Client: The target is protein disulfide-isomerase from Rhynocoris fuscipes, possibly just one domain of it.

Target sequence: MSTYSRHSSQTLPENWDKGAVTVLVASNFHSIAYDRQKHVLVKFYAPWCGQCRLMAPMYNQLGKMYRHREDIVIAKYDGSKNELPVYITGYPTLKLFRKGDNRVIDYTGPRKLRNLMAFINYFDQSEQSSLNVDDSRSRQSSDSRSRDNGCKGCIII

Starting binder: MFEEWVEDNKDMLKEMRKSVEKGDGEYTPEDLEIFGEYLEEALEIIIEYLEAIGDKELIKKLKKKYKKLFKMNEEIIEMSEEKSQ

Predicted starting complex, target first:
């Protein structure tokens, strides 16, 4: 692992929150990722990682698809320039910090736009089903708009 | 907004072309095929949303831009395969 990042803590970039993908560094990670009001998907990456660079256009588009949602954050964390705040075995690594309880859920599915959207929407849907966060998840999701309205309310295009 | 999608992917293709031309091994033909699959998937998703709001003119414009991106990617794949001979 690179020790360089740990010695010269990355300064928070001026435009960290202006783009479709929020930029996380060591100093803002906890306040953003563990915000109980939001689902926060974090891509842990390194600039020298080819698979990370190949994934970047898709991930940026993912951020654009959720830009209108104040309670969903699509974020990235450069592990080569910042201390790793969680256990990472390789790059890229995708972790969802779940709204409400901040449980950390690893995404291990295909790194494709539709699959990641389905992953996020699953947890967004489950959160609505359990409006009382004290384990009130009922599988009936009875009044979660029993209609599938995920496509019409998700995106500003 | 989808203009940004076109520009972002054009920039990525230019980066991949430079890498292949240098022969630095950063992007394999398989990586470029995967990128092509992403372009197609993203286009399908974007078109689904544009169809829902009825913006047929933007769909036509976007499909035309996609064909250019697709052609660029195919040219880079051919270049990459030739270099690995």
């Amino acid at each position: 692992m690179s020790t360089y990042s740990r010695h010269s803590s990355q300064t928070l970039p001026e435009n960290w929150d202006k783009g479709a993908v929020t930029v996380l560094v060591a100093s803002n990670f906890h306040s953003i990722a563990y915000d109980r009001q939001k689902h926060v998907l974090v891509k842990f990456y390194a600039p020298w990682c080819g698979q990370c660079r190949l994934m970047a256009p898709m991930y940026n588009q993912l951020g654009k698809m959720y830009r209108h949602r104040e309670d969903i954050v699509i974020a990235k964390y450069d592990g080569s320039k910042n201390e790793l705040p969680v256990y990472i075995t390789g790059y890229p690594t995708l972790k969802l910090f779940r709204k409400g309880d901040n449980r950390v859920i690893d995404y291990t599915g295909p790194r494709k736009l539709r699959n990641l959207m389905a992953f996020i929407n699953y947890f967004d849907q489950s959160e609505q089903s359990s409006l009382n966060v004290d384990d009130s998840r009922s599988r009936q999701s009875s009044d979660s708009r029993s209609r599938d309205n995920g496509c019409k309310g998700c995106i500003i295009i | 907004m989808f203009e940004e999608w076109v520009e972002d992917n054009k920039d990525m293709l230019k980066e991949m072309r430079k890498s292949v031309e240098k022969g630095d091994g950063e992007y394999t033909p398989e990586d470029l095929e995967i990128f092509g699959e992403y372009l197609e998937e993203a286009l399908e998703i974007i078109i689904e949303y544009l169809e829902a709001i009825g913006d047929k003119e933007l769909i036509k414009k976007l499909k035309k831009k996609y064909k250019k991106l697709f052609k660029m990617n195919e040219e880079i794949i051919e270049m990459s395969e030739e270099k690995s001979q």

Consultant: All structures and binding effects discussed here are predictions, not laboratory measurements.

Client: With the starting binder as the reference, what does E26L+E37R do?

Consultant: Computed binding goes down. In the reference, E26 in the binder's loop forms a salt bridge with target R53, while E37 in helix 2 only grazes target K112. Leucine cannot keep that bridge, and arginine brings positive charge near a lysine. Either could matter, but the design has no reliable pose to show what the new side chains do.

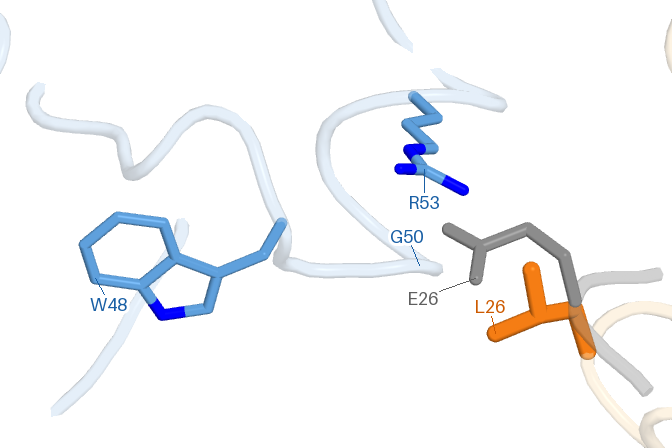
E26L near target W48, G50 and R53, with the old side chain in gray, the new one in orange and target residues in blue. Throughout, dashed lines are the polar contacts of just the one model drawn; the discussion ignores those that don't recur across predictions.

Client: What about E41N+A42I, in helix 2?

Consultant: That pair is expected to hurt badly. Binder E41 hydrogen-bonds to the backbone of target L113 and R114, and A42 sits at the edge of L113. Asparagine removes the charge and isoleucine may crowd the spot, though without a dependable pose both explanations are inferences.

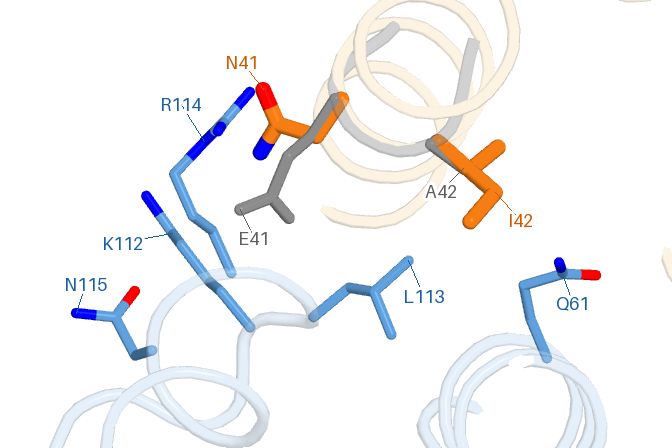
E41N+A42I laid onto the reference pose, near target Q61, K112, L113 and R114.

Client: And N9T, in helix 1?

Consultant: It is predicted to diminish binding. Binder N9 only brushes target P57, and the threonine cannot be placed with confidence, so the contacts don't explain this. Threonine's branched side chain may suit the helix poorly.

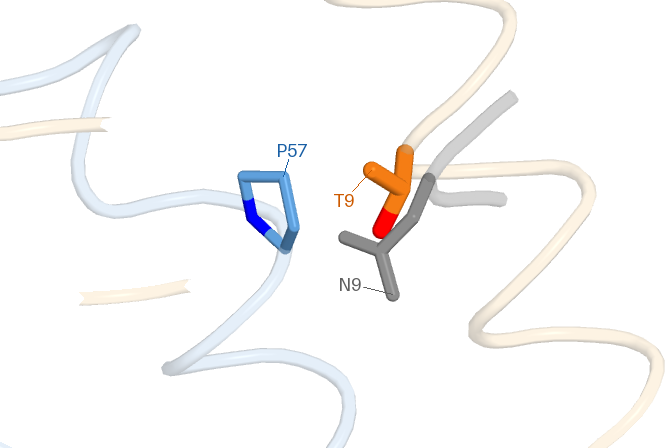
N9T beside target P57.

Client: How does M12D+E41Y fare?

Consultant: Computed binding goes down sharply, leaving no trustworthy pose. Binder M12, in helix 1, rests against target L54 and P57, a nonpolar patch that probably suits aspartate poorly. Tyrosine also replaces the carboxylate at 41 that bonds to the target backbone. This design cannot separate the two effects.

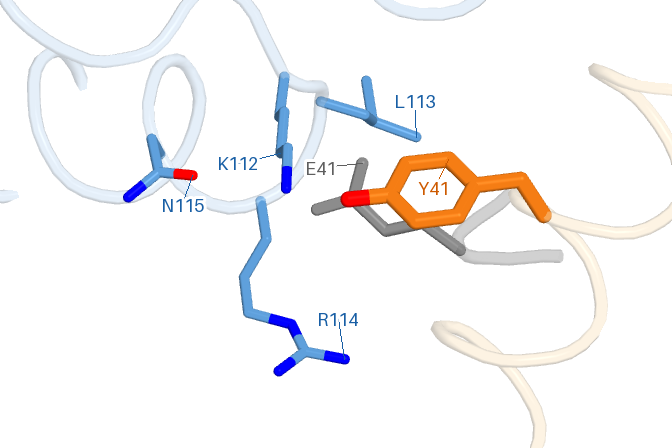
E41Y near target K112, L113, R114 and N115.

Client: What does E41A do alone?

Consultant: It is computed to be strongly unfavorable. The pose is uncertain, but alanine's side chain cannot replace the hydrogen bonds to target L113 and R114. Those residues begin a helix, where exposed backbone NH groups generally welcome a negative charge. Binder E41 probably anchors the complex there.

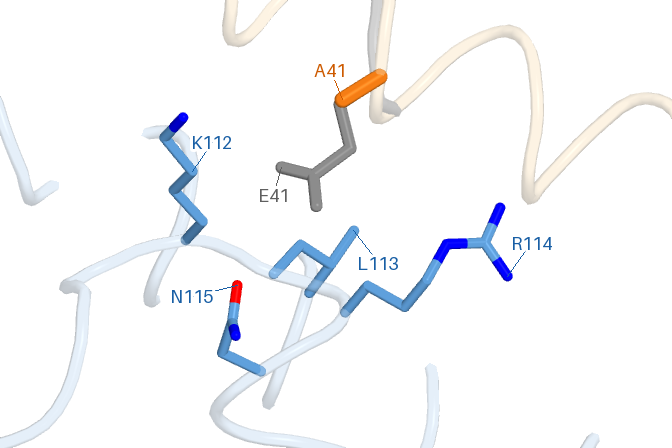
E41A superimposed on the reference pose, with target K112, L113, R114 and N115.

Client: What happens with E37Q+I45Q?

Consultant: The pair is predicted to diminish binding greatly. Binder I45, in helix 2, nestles against target L113, R114 and M117, whereas E37 hardly reaches K112. A polar glutamine on that largely greasy patch seems the likelier cause, but neither edit is isolated and the new contacts are unresolved.

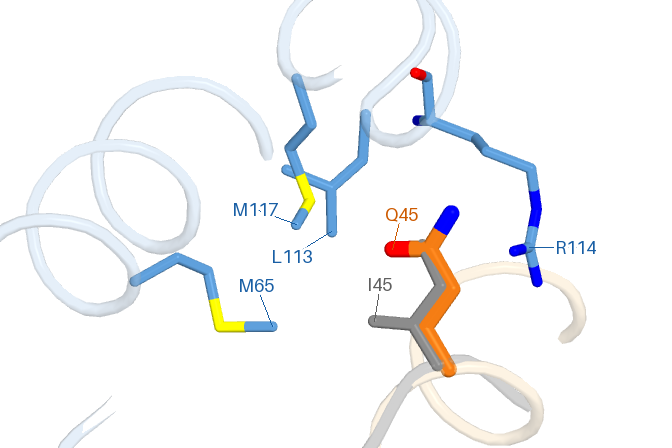
I45Q laid onto the reference pose, near target M65, L113, R114 and M117.

Client: And E4D+D31S?

Consultant: It is expected to hurt, so the starting binder remains the reference. Binder E4, in helix 1, forms a salt bridge with target K64. Binder D31, in helix 2, hydrogen-bonds to target Q51 and leans on L54. Both replacements are shorter and may not reach those partners, though no reliable pose confirms it.

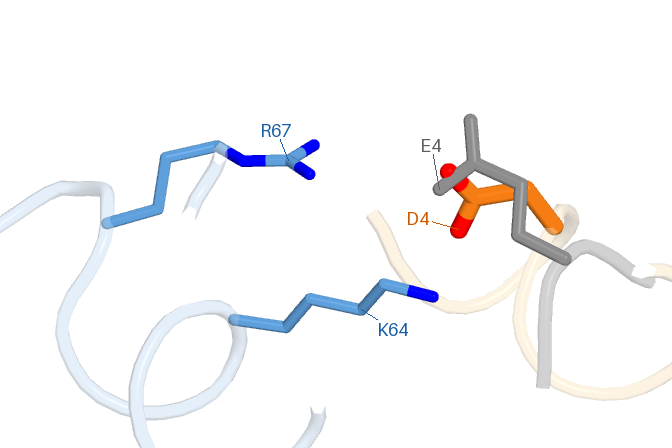
E4D near target K64 and R67.

Client: What about M16L, in helix 1?

Consultant: Computed binding goes up, and this design becomes the reference. Methionine only skims target L54, while leucine settles against it, plausibly because its branched nonpolar shape fits better. Elsewhere, binder D8 and N9 gain contact with target P57 as F35 loses it, and binder M1 gains a backbone hydrogen bond with target K64.

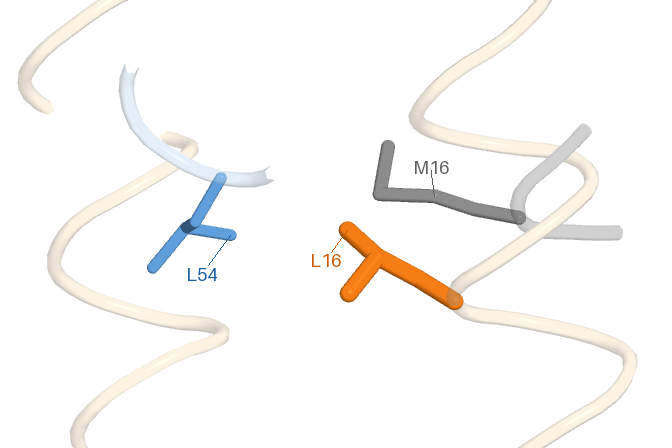
M16L beside target L54.

Client: How does I34Q do, in helix 2?

Consultant: It is computed to be favorable and is carried forward. Neither side chain makes lasting contact with the target, and binder M1 loses its hydrogen bond to K64, so the contacts don't account for the gain.

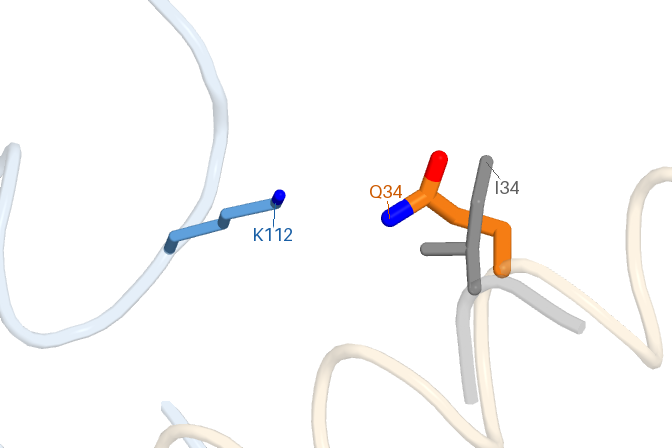
I34Q shown with target K112.

Client: What does D31G do?

Consultant: It is expected to hurt a great deal. Glycine loses the hydrogen bond to target Q51 and most of the contact with L54, and its flexibility may loosen helix 2. Binder D8 and N9 also let go of target P57, and D8 of N60. New contacts, including a salt bridge from binder E4 to target R67, apparently don't compensate.

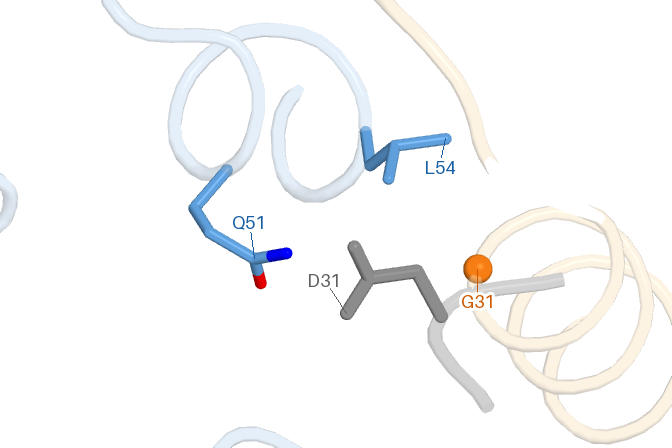
D31G near target Q51 and L54.

Client: And D31N?

Consultant: Computed binding goes down, though less than with glycine. Asparagine is about the size of aspartate but neutral, and it only grazes target Q51 and L54. That suggests the charge at binder position 31 matters as well as the shape. The reference keeps D31.

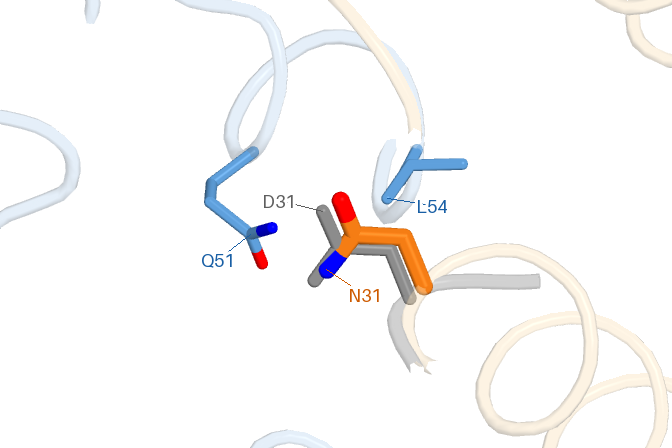
D31N near target Q51 and L54.

Client: What about Y27W+I45V?

Consultant: The pair is predicted to boost binding and joins the reference. In the binder's loop, Y27 lies against target G50 and L54, and the larger tryptophan covers R53 too. Valine at 45 stays nonpolar and keeps target L113 and R114, but no longer reaches M117. The broader ring may supply the gain, although neither edit is tested alone. It comes despite binder E15 losing its salt bridge to R53 and D31 its hydrogen bond to Q51, so that bond is probably only part of D31's value.

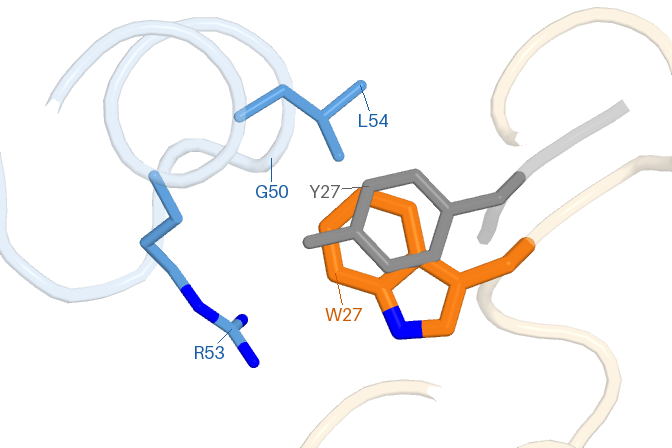
Y27W near target G50, R53 and L54.

Client: How does E41R fare?

Consultant: It is computed to be highly unfavorable, with no dependable pose. In the reference, E41 touches target K112 and L113 and bonds to the backbone of L113 and R114. Arginine reverses the charge, so both the helix start and the flanking K112 and R114 likely repel it.

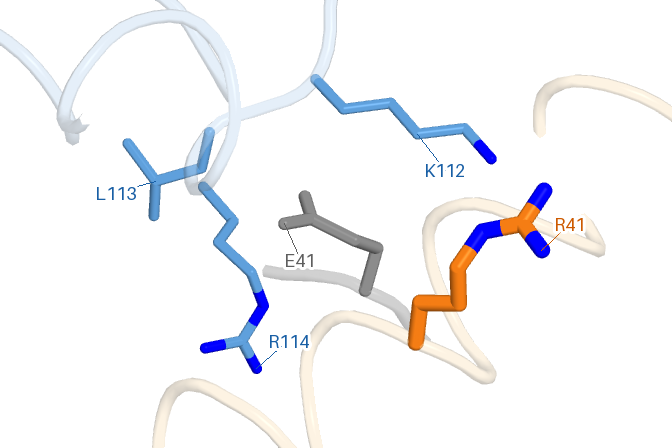
E41R superimposed on the reference pose, with target K112, L113 and R114.

Client: And Y38A+E41D, both in helix 2?

Consultant: Together they are expected to help, and both are carried forward. Aspartate keeps the backbone hydrogen bonds to target L113 and R114 and adds a salt bridge with R114, consistent with this site favoring a carboxylate. Binder Y38 lies against target L54, M55 and K112, whereas alanine just brushes R111 and K112. Binder E15 and D31 regain their links to R53 and Q51, and W27 bonds to the backbone of target G50, while D8 loses its salt bridge to K64. Neither edit can take the credit alone.

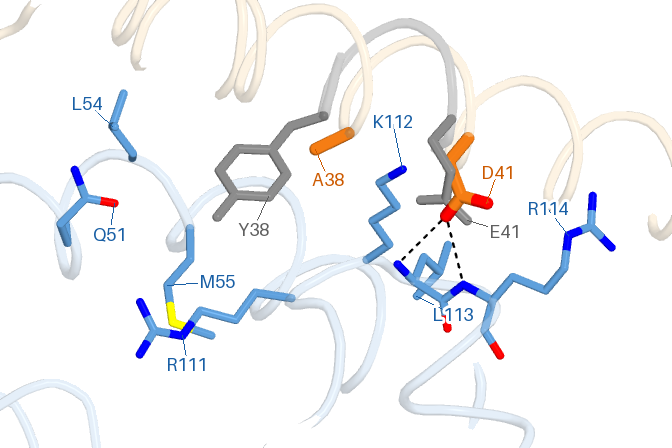
Y38A+E41D among target L54, M55, R111, K112, L113 and R114.

Client: What does M12L do?

Consultant: Computed binding is essentially unchanged, so the reference keeps M12. Leucine meets the same target residues as methionine, R53, L54 and P57, and binder M1 picks up a contact with target M65. Either nonpolar side chain seems to serve.

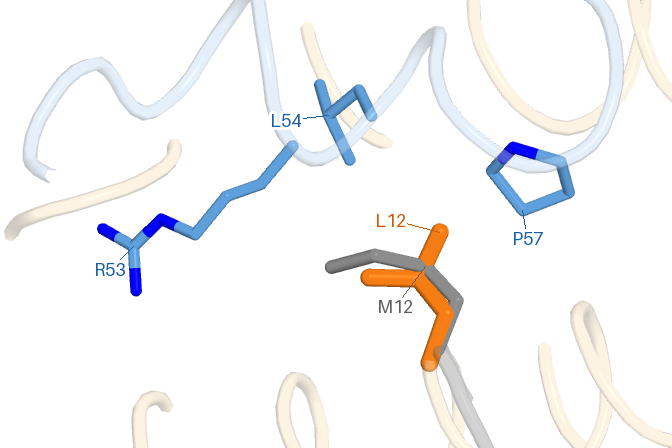
M12L near target R53, L54 and P57.

Client: Which design is best overall?

Consultant: The one carrying M16L+Y27W+I34Q+Y38A+E41D+I45V. Its predicted binding is far better than the starting binder's, and its interface is modelled with confidence.

Final sequence: MFEEWVEDNKDMLKELRKSVEKGDGEWTPEDLEQFGEALEDALEVIIEYLEAIGDKELIKKLKKKYKKLFKMNEEIIEMSEEKSQ

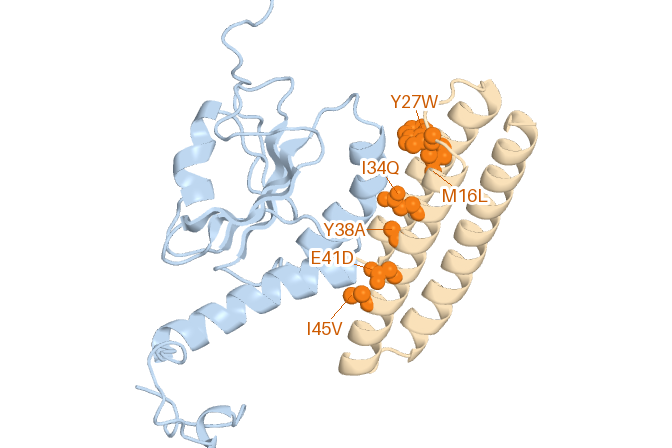
The whole final complex, with the target in pale blue, the binder in pale orange and side chains that differ from the start as orange spheres.

Client: So what does this target want from a binder?

Consultant: The predictions most clearly favor a carboxylate at binder position 41, aspartate or glutamate, facing the backbone of target L113 and R114. Alanine and arginine there are strongly disfavored, as are the paired edits containing asparagine or tyrosine. In the final model, further acidic binder residues meet the target's positive charges: E37 with K112, E44 and E48 with R114, E15 and E26 with R53, and E4 with K64.

They also favor nonpolar cover around target L54 and P57, with methionine or leucine at binder position 12, leucine at 16 and a large aromatic ring at 27. Position 45 appears to suit valine or isoleucine against target L113, and position 31 aspartate near Q51. Glutamine at 34 is favored for unclear reasons, and the ring at 38 is dispensable, at least alongside D41.

The predictions argue against glycine or asparagine at 31 and threonine at 9. Less firmly, because the evidence comes from paired edits, they also discourage polar side chains at 12 and 45 and removing the acid at 26.